Biochemist: This site mixes greasy side chains with charged ones, so a binder has to cover the hydrocarbon without stranding a charge. The target is PTS sugar transporter subunit IIA from a Burkholderiaceae bacterium, and the binder is a nanobody, numbered sequentially rather than by an antibody scheme.

Target: MDQSLLGKQDVLLDLDCQDRQGMFEAVGRYCQEQRGIAADTVVKSLAARETLGSTGLGQGVAVPHARVSGLTEPVTLFVRPKTPIAFGAPDGNPVQSFFFLLAPLDANERHLQILADVAEQLSGSQFRTQLGVSTSKEEICHLFPTRGAGAGAGVRA

Starting nanobody: QVQLQESGGGLVQAGGSLRLSCAASGSIFSRNTMGWYRQAPGKQRELLASISSGGSTNYADSVKDRFTISRDNAKNTVYLQINSLKPEDTAVYYCNSIRRIRPPILFDYWGQGTQVTVSS

The predicted pose of the binder on its target:
Amino acid sequence: MDQSLLGKQDVLLDLDCQDRQGMFEAVGRYCQEQRGIAADTVVKSLAARETLGSTGLGQGVAVPHARVSGLTEPVTLFVRPKTPIAFGAPDGNPVQSFFFLLAPLDANERHLQILADVAEQLSGSQFRTQLGVSTSKEEICHLFPTRGAGAGAGVRA
Amino acid sequence: QVQLQESGGGLVQAGGSLRLSCAASGSIFSRNTMGWYRQAPGKQRELLASISSGGSTNYADSVKDRFTISRDNAKNTVYLQINSLKPEDTAVYYCNSIRRIRPPILFDYWGQGTQVTVSS
Repeated sequence: MDQSLLGKQDVLLDLDCQDRQGMFEAVGRYCQEQRGIAADTVVKSLAARETLGSTGLGQGVAVPHARVSGLTEPVTLFVRPKTPIAFGAPDGNPVQSFFFLLAPLDANERHLQILADVAEQLSGSQFRTQLGVSTSKEEICHLFPTRGAGAGAGVRA
Repeated sequence: QVQLQESGGGLVQAGGSLRLSCAASGSIFSRNTMGWYRQAPGKQRELLASISSGGSTNYADSVKDRFTISRDNAKNTVYLQINSLKPEDTAVYYCNSIRRIRPPILFDYWGQGTQVTVSS
């Protein structure tokens, strides 16, 4: 089964939020509408994970993630707010590009490896440059291909 | 199904000792850092001790002379020996498990806690 990490519906551009809480609330509403998971469960899970240390990578990118009660399959999303937001990243810079992974409570090594692979891509300056100039959902989806690697991992896009 | 279960709490007089245990499912034990935290009423949860899968330990300064963390990989169990207990050690004690693959990527798992009450 060949599946991308992201479909066009999993890319949220120009999100109108002012801070981390507002962004998590918007993601929570998206998950409730698209996956049927209570929005505040998503928000609380993401916030609780951040208390163990920021998921910012530096250089304007972050990989927010959490195990979320009620999920039967992982959820992956790409989010770009209208304005970069403070996220506690190690370099002190605000973050503009967010790759979310929300996992079932029984999530395993495969889910962590998906996120590690994405973090590796986001650490590359060439990739960040390509991502930064991408203006459409289709372009962004094509930057995150998971041919073969993502198809059997329980990730839906 | 419970993935982490603490036990060994209870009422103890000041100066006494307890040994707390935390049984984990195998999938969240063998490659994970195990930790003990506590939370007193009205206070934030604080880290007391952690032990890596390779056996390296770390302790909060407030407890390093009195508490000892250990793990038994054959039993998927982590322990906290808590000695010379004081009334201010009264709290709910929580076990956790952290699976880290590379910063900042981790999953965390928590037990429901066990009460420790130290009478004066």

Structural biologist: All the structures and binding effects here are computed, and none is measured. The starting nanobody binds in the model mainly through CDR3, which reaches target helices and a strand carrying H65 and R67.

Biochemist: What happens with L106P? That CDR3 leucine rests against target R49, and its backbone hydrogen-bonds to H65.

Structural biologist: It ranks far worse, and no reliable bound arrangement emerges. Proline removes both the leucine side chain and the backbone NH, so it may spoil packing and strand pairing together.

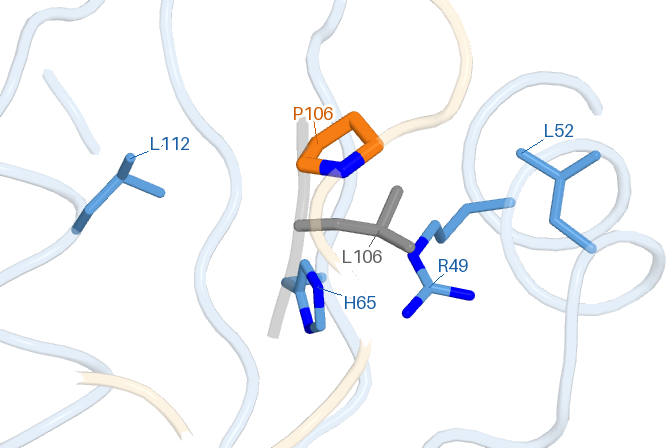
L106P near target R49, L52, H65 and L112, with the old side chain gray, the new one orange and target residues blue. Dashes in these pictures mark polar contacts in a single prediction; some don't hold up in repeat predictions, and the text doesn't count them.

Biochemist: Next door, I105 sits among target H65, L112, L115 and A116. How does I105V fare?

Structural biologist: About the same, so isoleucine stays. Valine retains only the L115 contact, but a slightly smaller branched side chain apparently suffices.

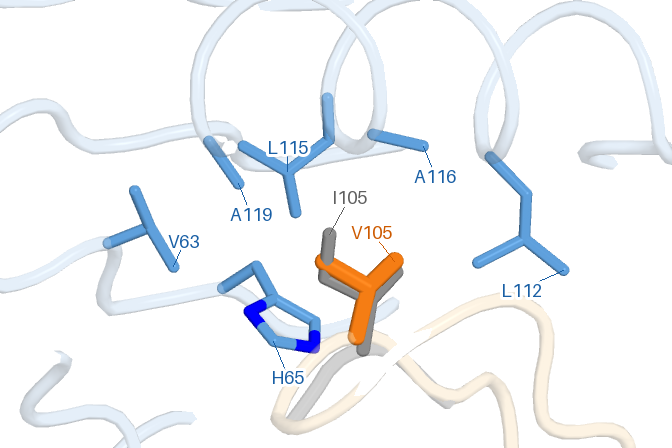
I105V with target H65, L112, L115 and A116.

Biochemist: And F107M, replacing a CDR3 ring that touches target H65, R67, A103, A107, H111 and L112?

Structural biologist: The calculation favors it, and it becomes the current lead. Methionine keeps R67 and L112, trading the rest for N108 and E109. Binder Q3 gains a hydrogen bond to R67, and binder Y37 and I98 reach L52, though some contacts of binder R99 and Y109 go. A flexible side chain may let the nanobody settle differently.

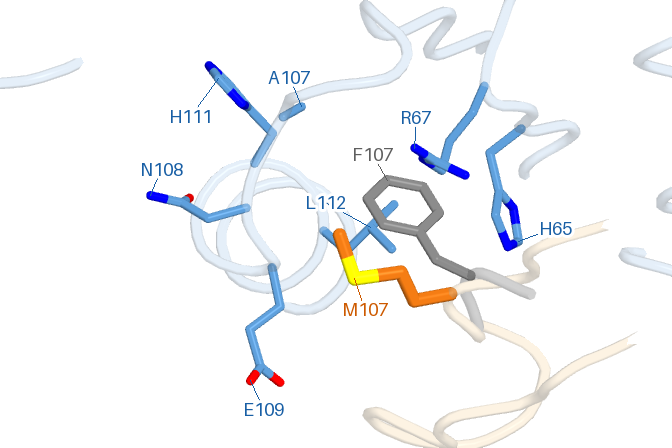
F107M with target H65, R67, N108, E109 and L112.

Biochemist: Binder P104 nestles against target T55, L57 and V63, with a backbone hydrogen bond to R49. What about P104L?

Structural biologist: That design ranks worse than the current lead. Leucine preserves the hydrogen bond and the L57 contact but loses T55 and V63, while binder R102 loses its salt bridges. Proline's compact ring probably fits this spot and steadies the loop.

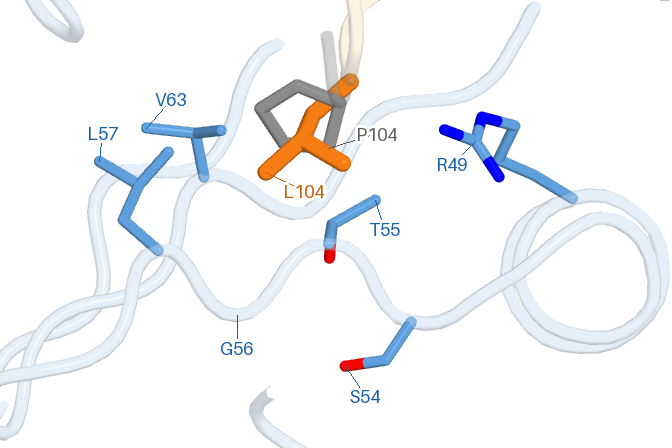
P104L with target R49, T55, L57 and V63.

Biochemist: In the current lead, L106 touches target L52 as well as R49. What does L106G do?

Structural biologist: It is strongly disfavored. The backbone hydrogen bond to H65 survives, but both side-chain contacts vanish. Since proline also ranks far worse, I infer that the leucine itself matters, covering L52 and the hydrocarbon stem of R49.

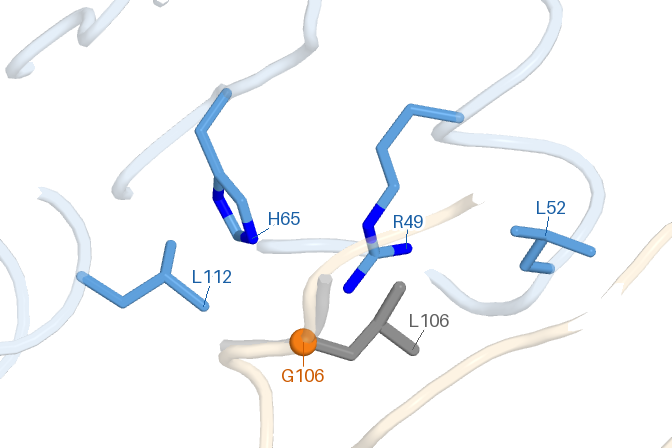
L106G with target R49, L52, H65 and L112.

Biochemist: N96, at the base of CDR3, only grazes target L52. How does N96W rank?

Structural biologist: Worse. Tryptophan makes no more of L52 than asparagine does, and the binder's Q3 and Y37 lose their contacts with R67 and L52. Extra bulk may disturb the seating of nearby residues.

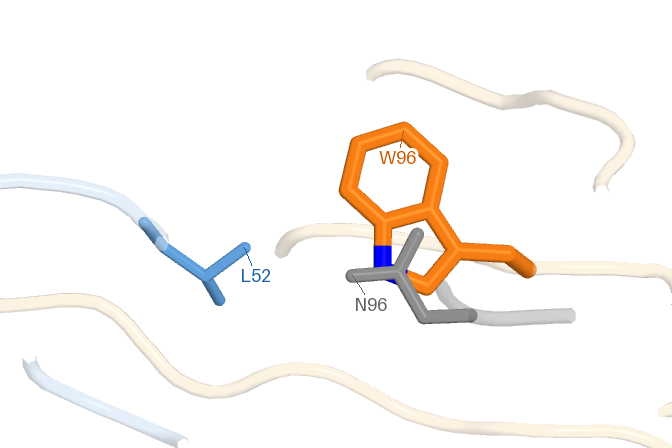
N96W beside target L52.

Biochemist: And I105F? The isoleucine now touches target V63, H65, L112, L115 and A116.

Structural biologist: This substitution ranks far worse. Phenylalanine gives up L112, reaches A119 and keeps the others. With valine tolerated, the likely explanation is that this hydrophobic hollow suits a compact branched group and accommodates a rigid ring poorly.

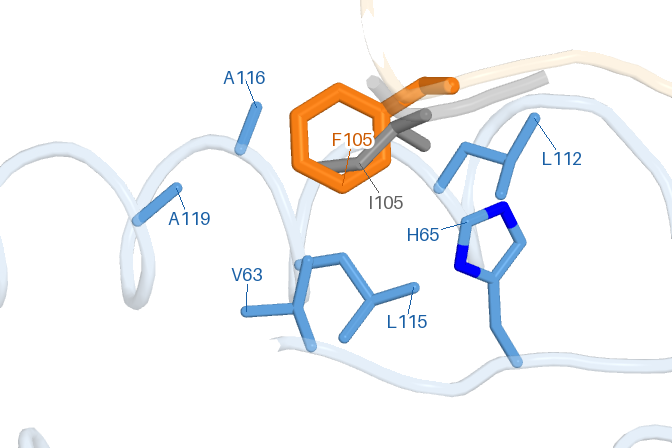
I105F with target V63, H65, L112, L115, A116 and A119.

Biochemist: What about N96Q, lengthening the asparagine that brushes target L52?

Structural biologist: The calculation disfavors it. Glutamine has no consistent contact with the target. Binder R99, R102 and M107 gain contacts, but Q3 loses R67, and Y37 and I98 lose L52. Both larger residues at 96 shift this edge of the interface, suggesting that a short one fits better.

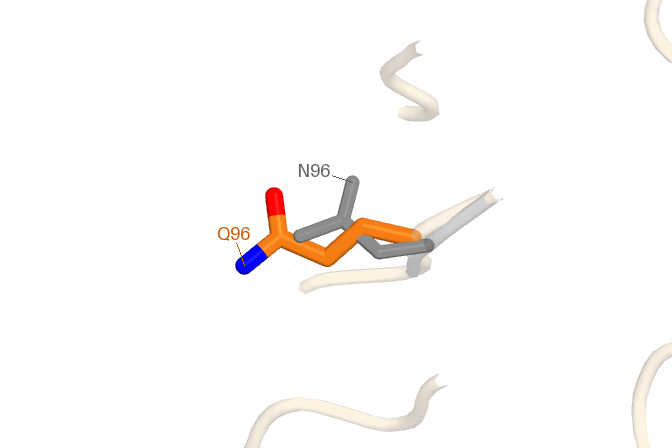
N96Q, with the old binder laid onto the new pose and no target residue close enough to draw.

Biochemist: Binder D108 lies against target L52 and hydrogen-bonds through its backbone to R67. What comes of D108E?

Structural biologist: It ranks better and joins M107 in the current lead. Glutamate keeps those interactions, adds contact with R49 and makes a further hydrogen bond to the R67 backbone. The charge is unchanged, so the extra reach is probably what helps.

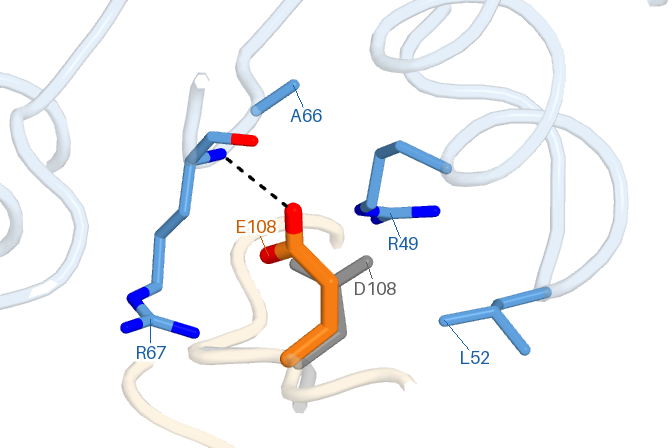
D108E with target R49, L52, A66 and R67.

Biochemist: I98, also in CDR3, leans on target L52. How does I98H do?

Structural biologist: It is favored, so the current lead takes on H98 too. Histidine still touches L52, and binder N96 now rests against it as well. A flat, partly polar ring may fit this corner more comfortably, although the contacts change too little to settle why.

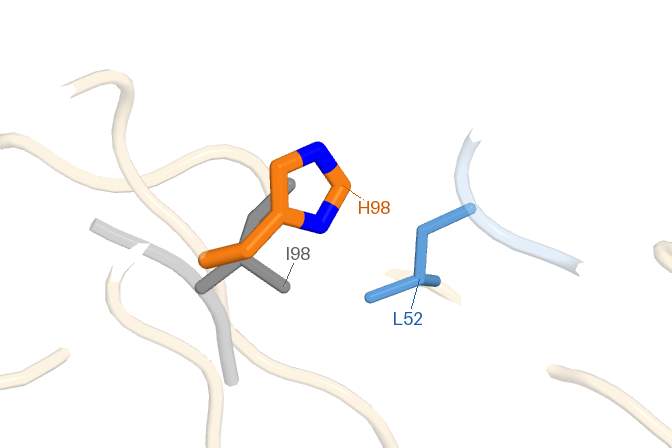
I98H beside target L52.

Biochemist: Binder I101 lies across target E109 and L112. And I101T?

Structural biologist: That ranks far worse. Threonine merely skims L112 and no longer meets E109. Binder R102 loses A116 and E120, while Y109 gains a hydrogen bond to R67. A smaller, polar side chain presumably covers this helix face poorly.

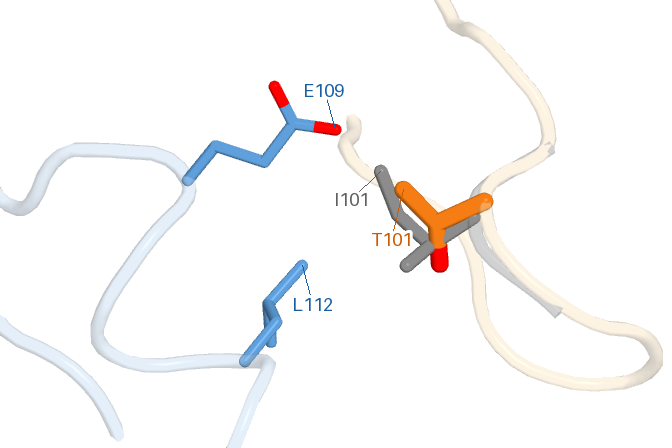
I101T with target E109 and L112.

Biochemist: Its neighbor R102 touches target A116 and forms a salt bridge with E120. What does R102K give?

Structural biologist: An essentially unchanged ranking, so arginine remains. Lysine reproduces both interactions, as one might expect of another long, positive side chain.

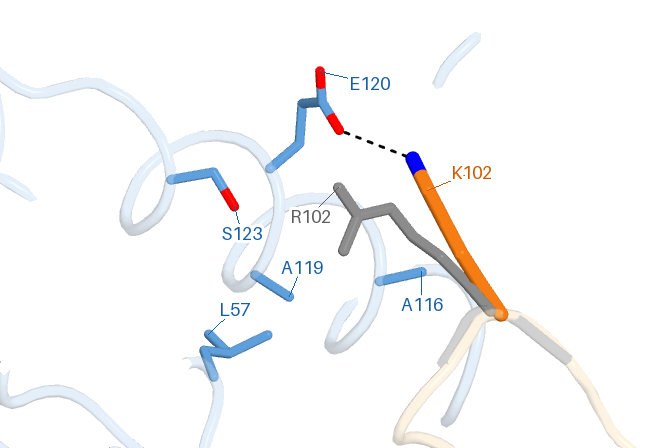
R102K with target A116, A119, E120 and S123.

Biochemist: How does L106G fare with E108 and H98 present? The leucine still contacts target R49 and L52.

Structural biologist: It ranks worse than the current lead, though the penalty is smaller than before. Glycine again keeps only the backbone hydrogen bond to H65, and binder N96 loses L52. The newer residues may cushion the loss, but they don't replace leucine.

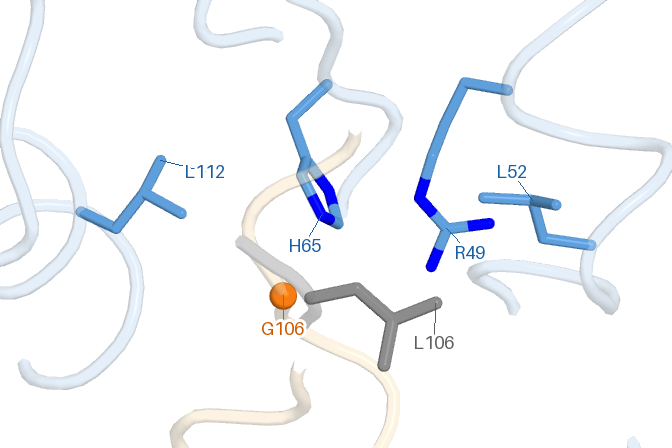
L106G in the design carrying E108 and H98, with target R49, L52, H65 and L112.

Biochemist: And R102A, at the arginine that meets target A116 and E120?

Structural biologist: The calculation neither favors nor disfavors it, and the current lead stands. Alanine has no salt bridge and only a faint contact with A116. The charge pair therefore seems to add little, perhaps because water competes for it. Its loss is then unlikely to explain the I101T result.

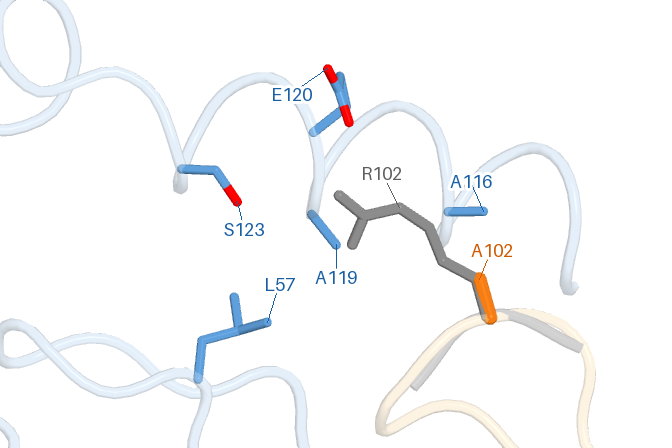
R102A with target A116, A119, E120 and S123.

Biochemist: What about R102S, putting a small polar group in place of that partner for A116 and E120?

Structural biologist: It ranks level with the current lead, which keeps arginine. Serine hardly reaches A116 and forms no salt bridge, reinforcing the inference that this position is permissive.

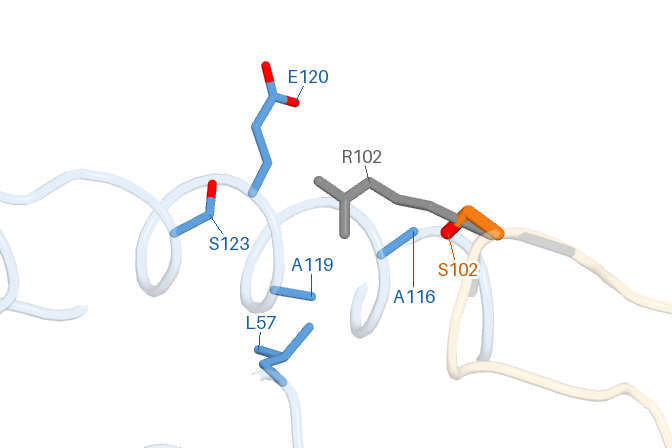
R102S with target A116, A119, E120 and S123.

Biochemist: Which design comes out best overall?

Structural biologist: The one combining I98H, F107M and D108E. It ranks far better than the starting nanobody, and its interface is predicted with confidence.

Final nanobody: QVQLQESGGGLVQAGGSLRLSCAASGSIFSRNTMGWYRQAPGKQRELLASISSGGSTNYADSVKDRFTISRDNAKNTVYLQINSLKPEDTAVYYCNSHRRIRPPILMEYWGQGTQVTVSS

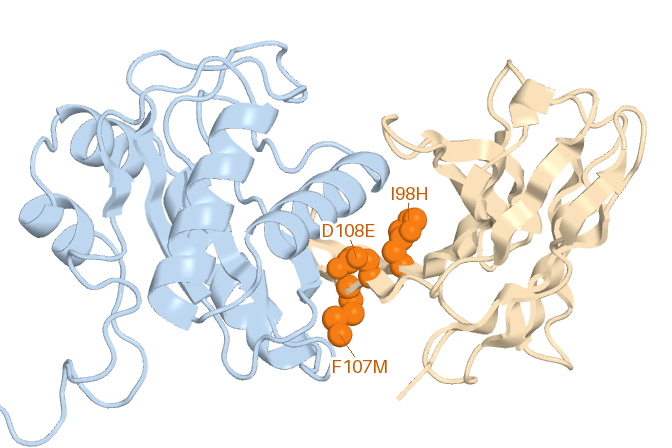
The final complex, with the target pale blue, the binder pale orange and the side chains that differ from the start as orange spheres.

Biochemist: So what does this target want from a binder?

Structural biologist: The predictions favor a CDR3 that hydrogen-bonds along target H65 and R67 while fitting nonpolar side chains to either side. On the binder, that means isoleucine at 101 over L112, proline at 104 against T55, L57 and V63, isoleucine or valine at 105 by L115, and leucine at 106 over R49 and L52. Flexible methionine is preferred to phenylalanine at 107, and the longer glutamate to aspartate at 108. Near target L52, histidine suits 98 and short asparagine suits 96, with framework Y37 and W110 also in contact.

Binder R99 pairs with target E109, but its contribution is untested, and 102 can give up its charge at no evident cost. The calculation disfavors glycine or proline at 106, phenylalanine at 105, leucine at 104, threonine at 101 and the larger residues tried at 96. Where side chains meet this target's nonpolar surface, close fit appears to count for more than added bulk.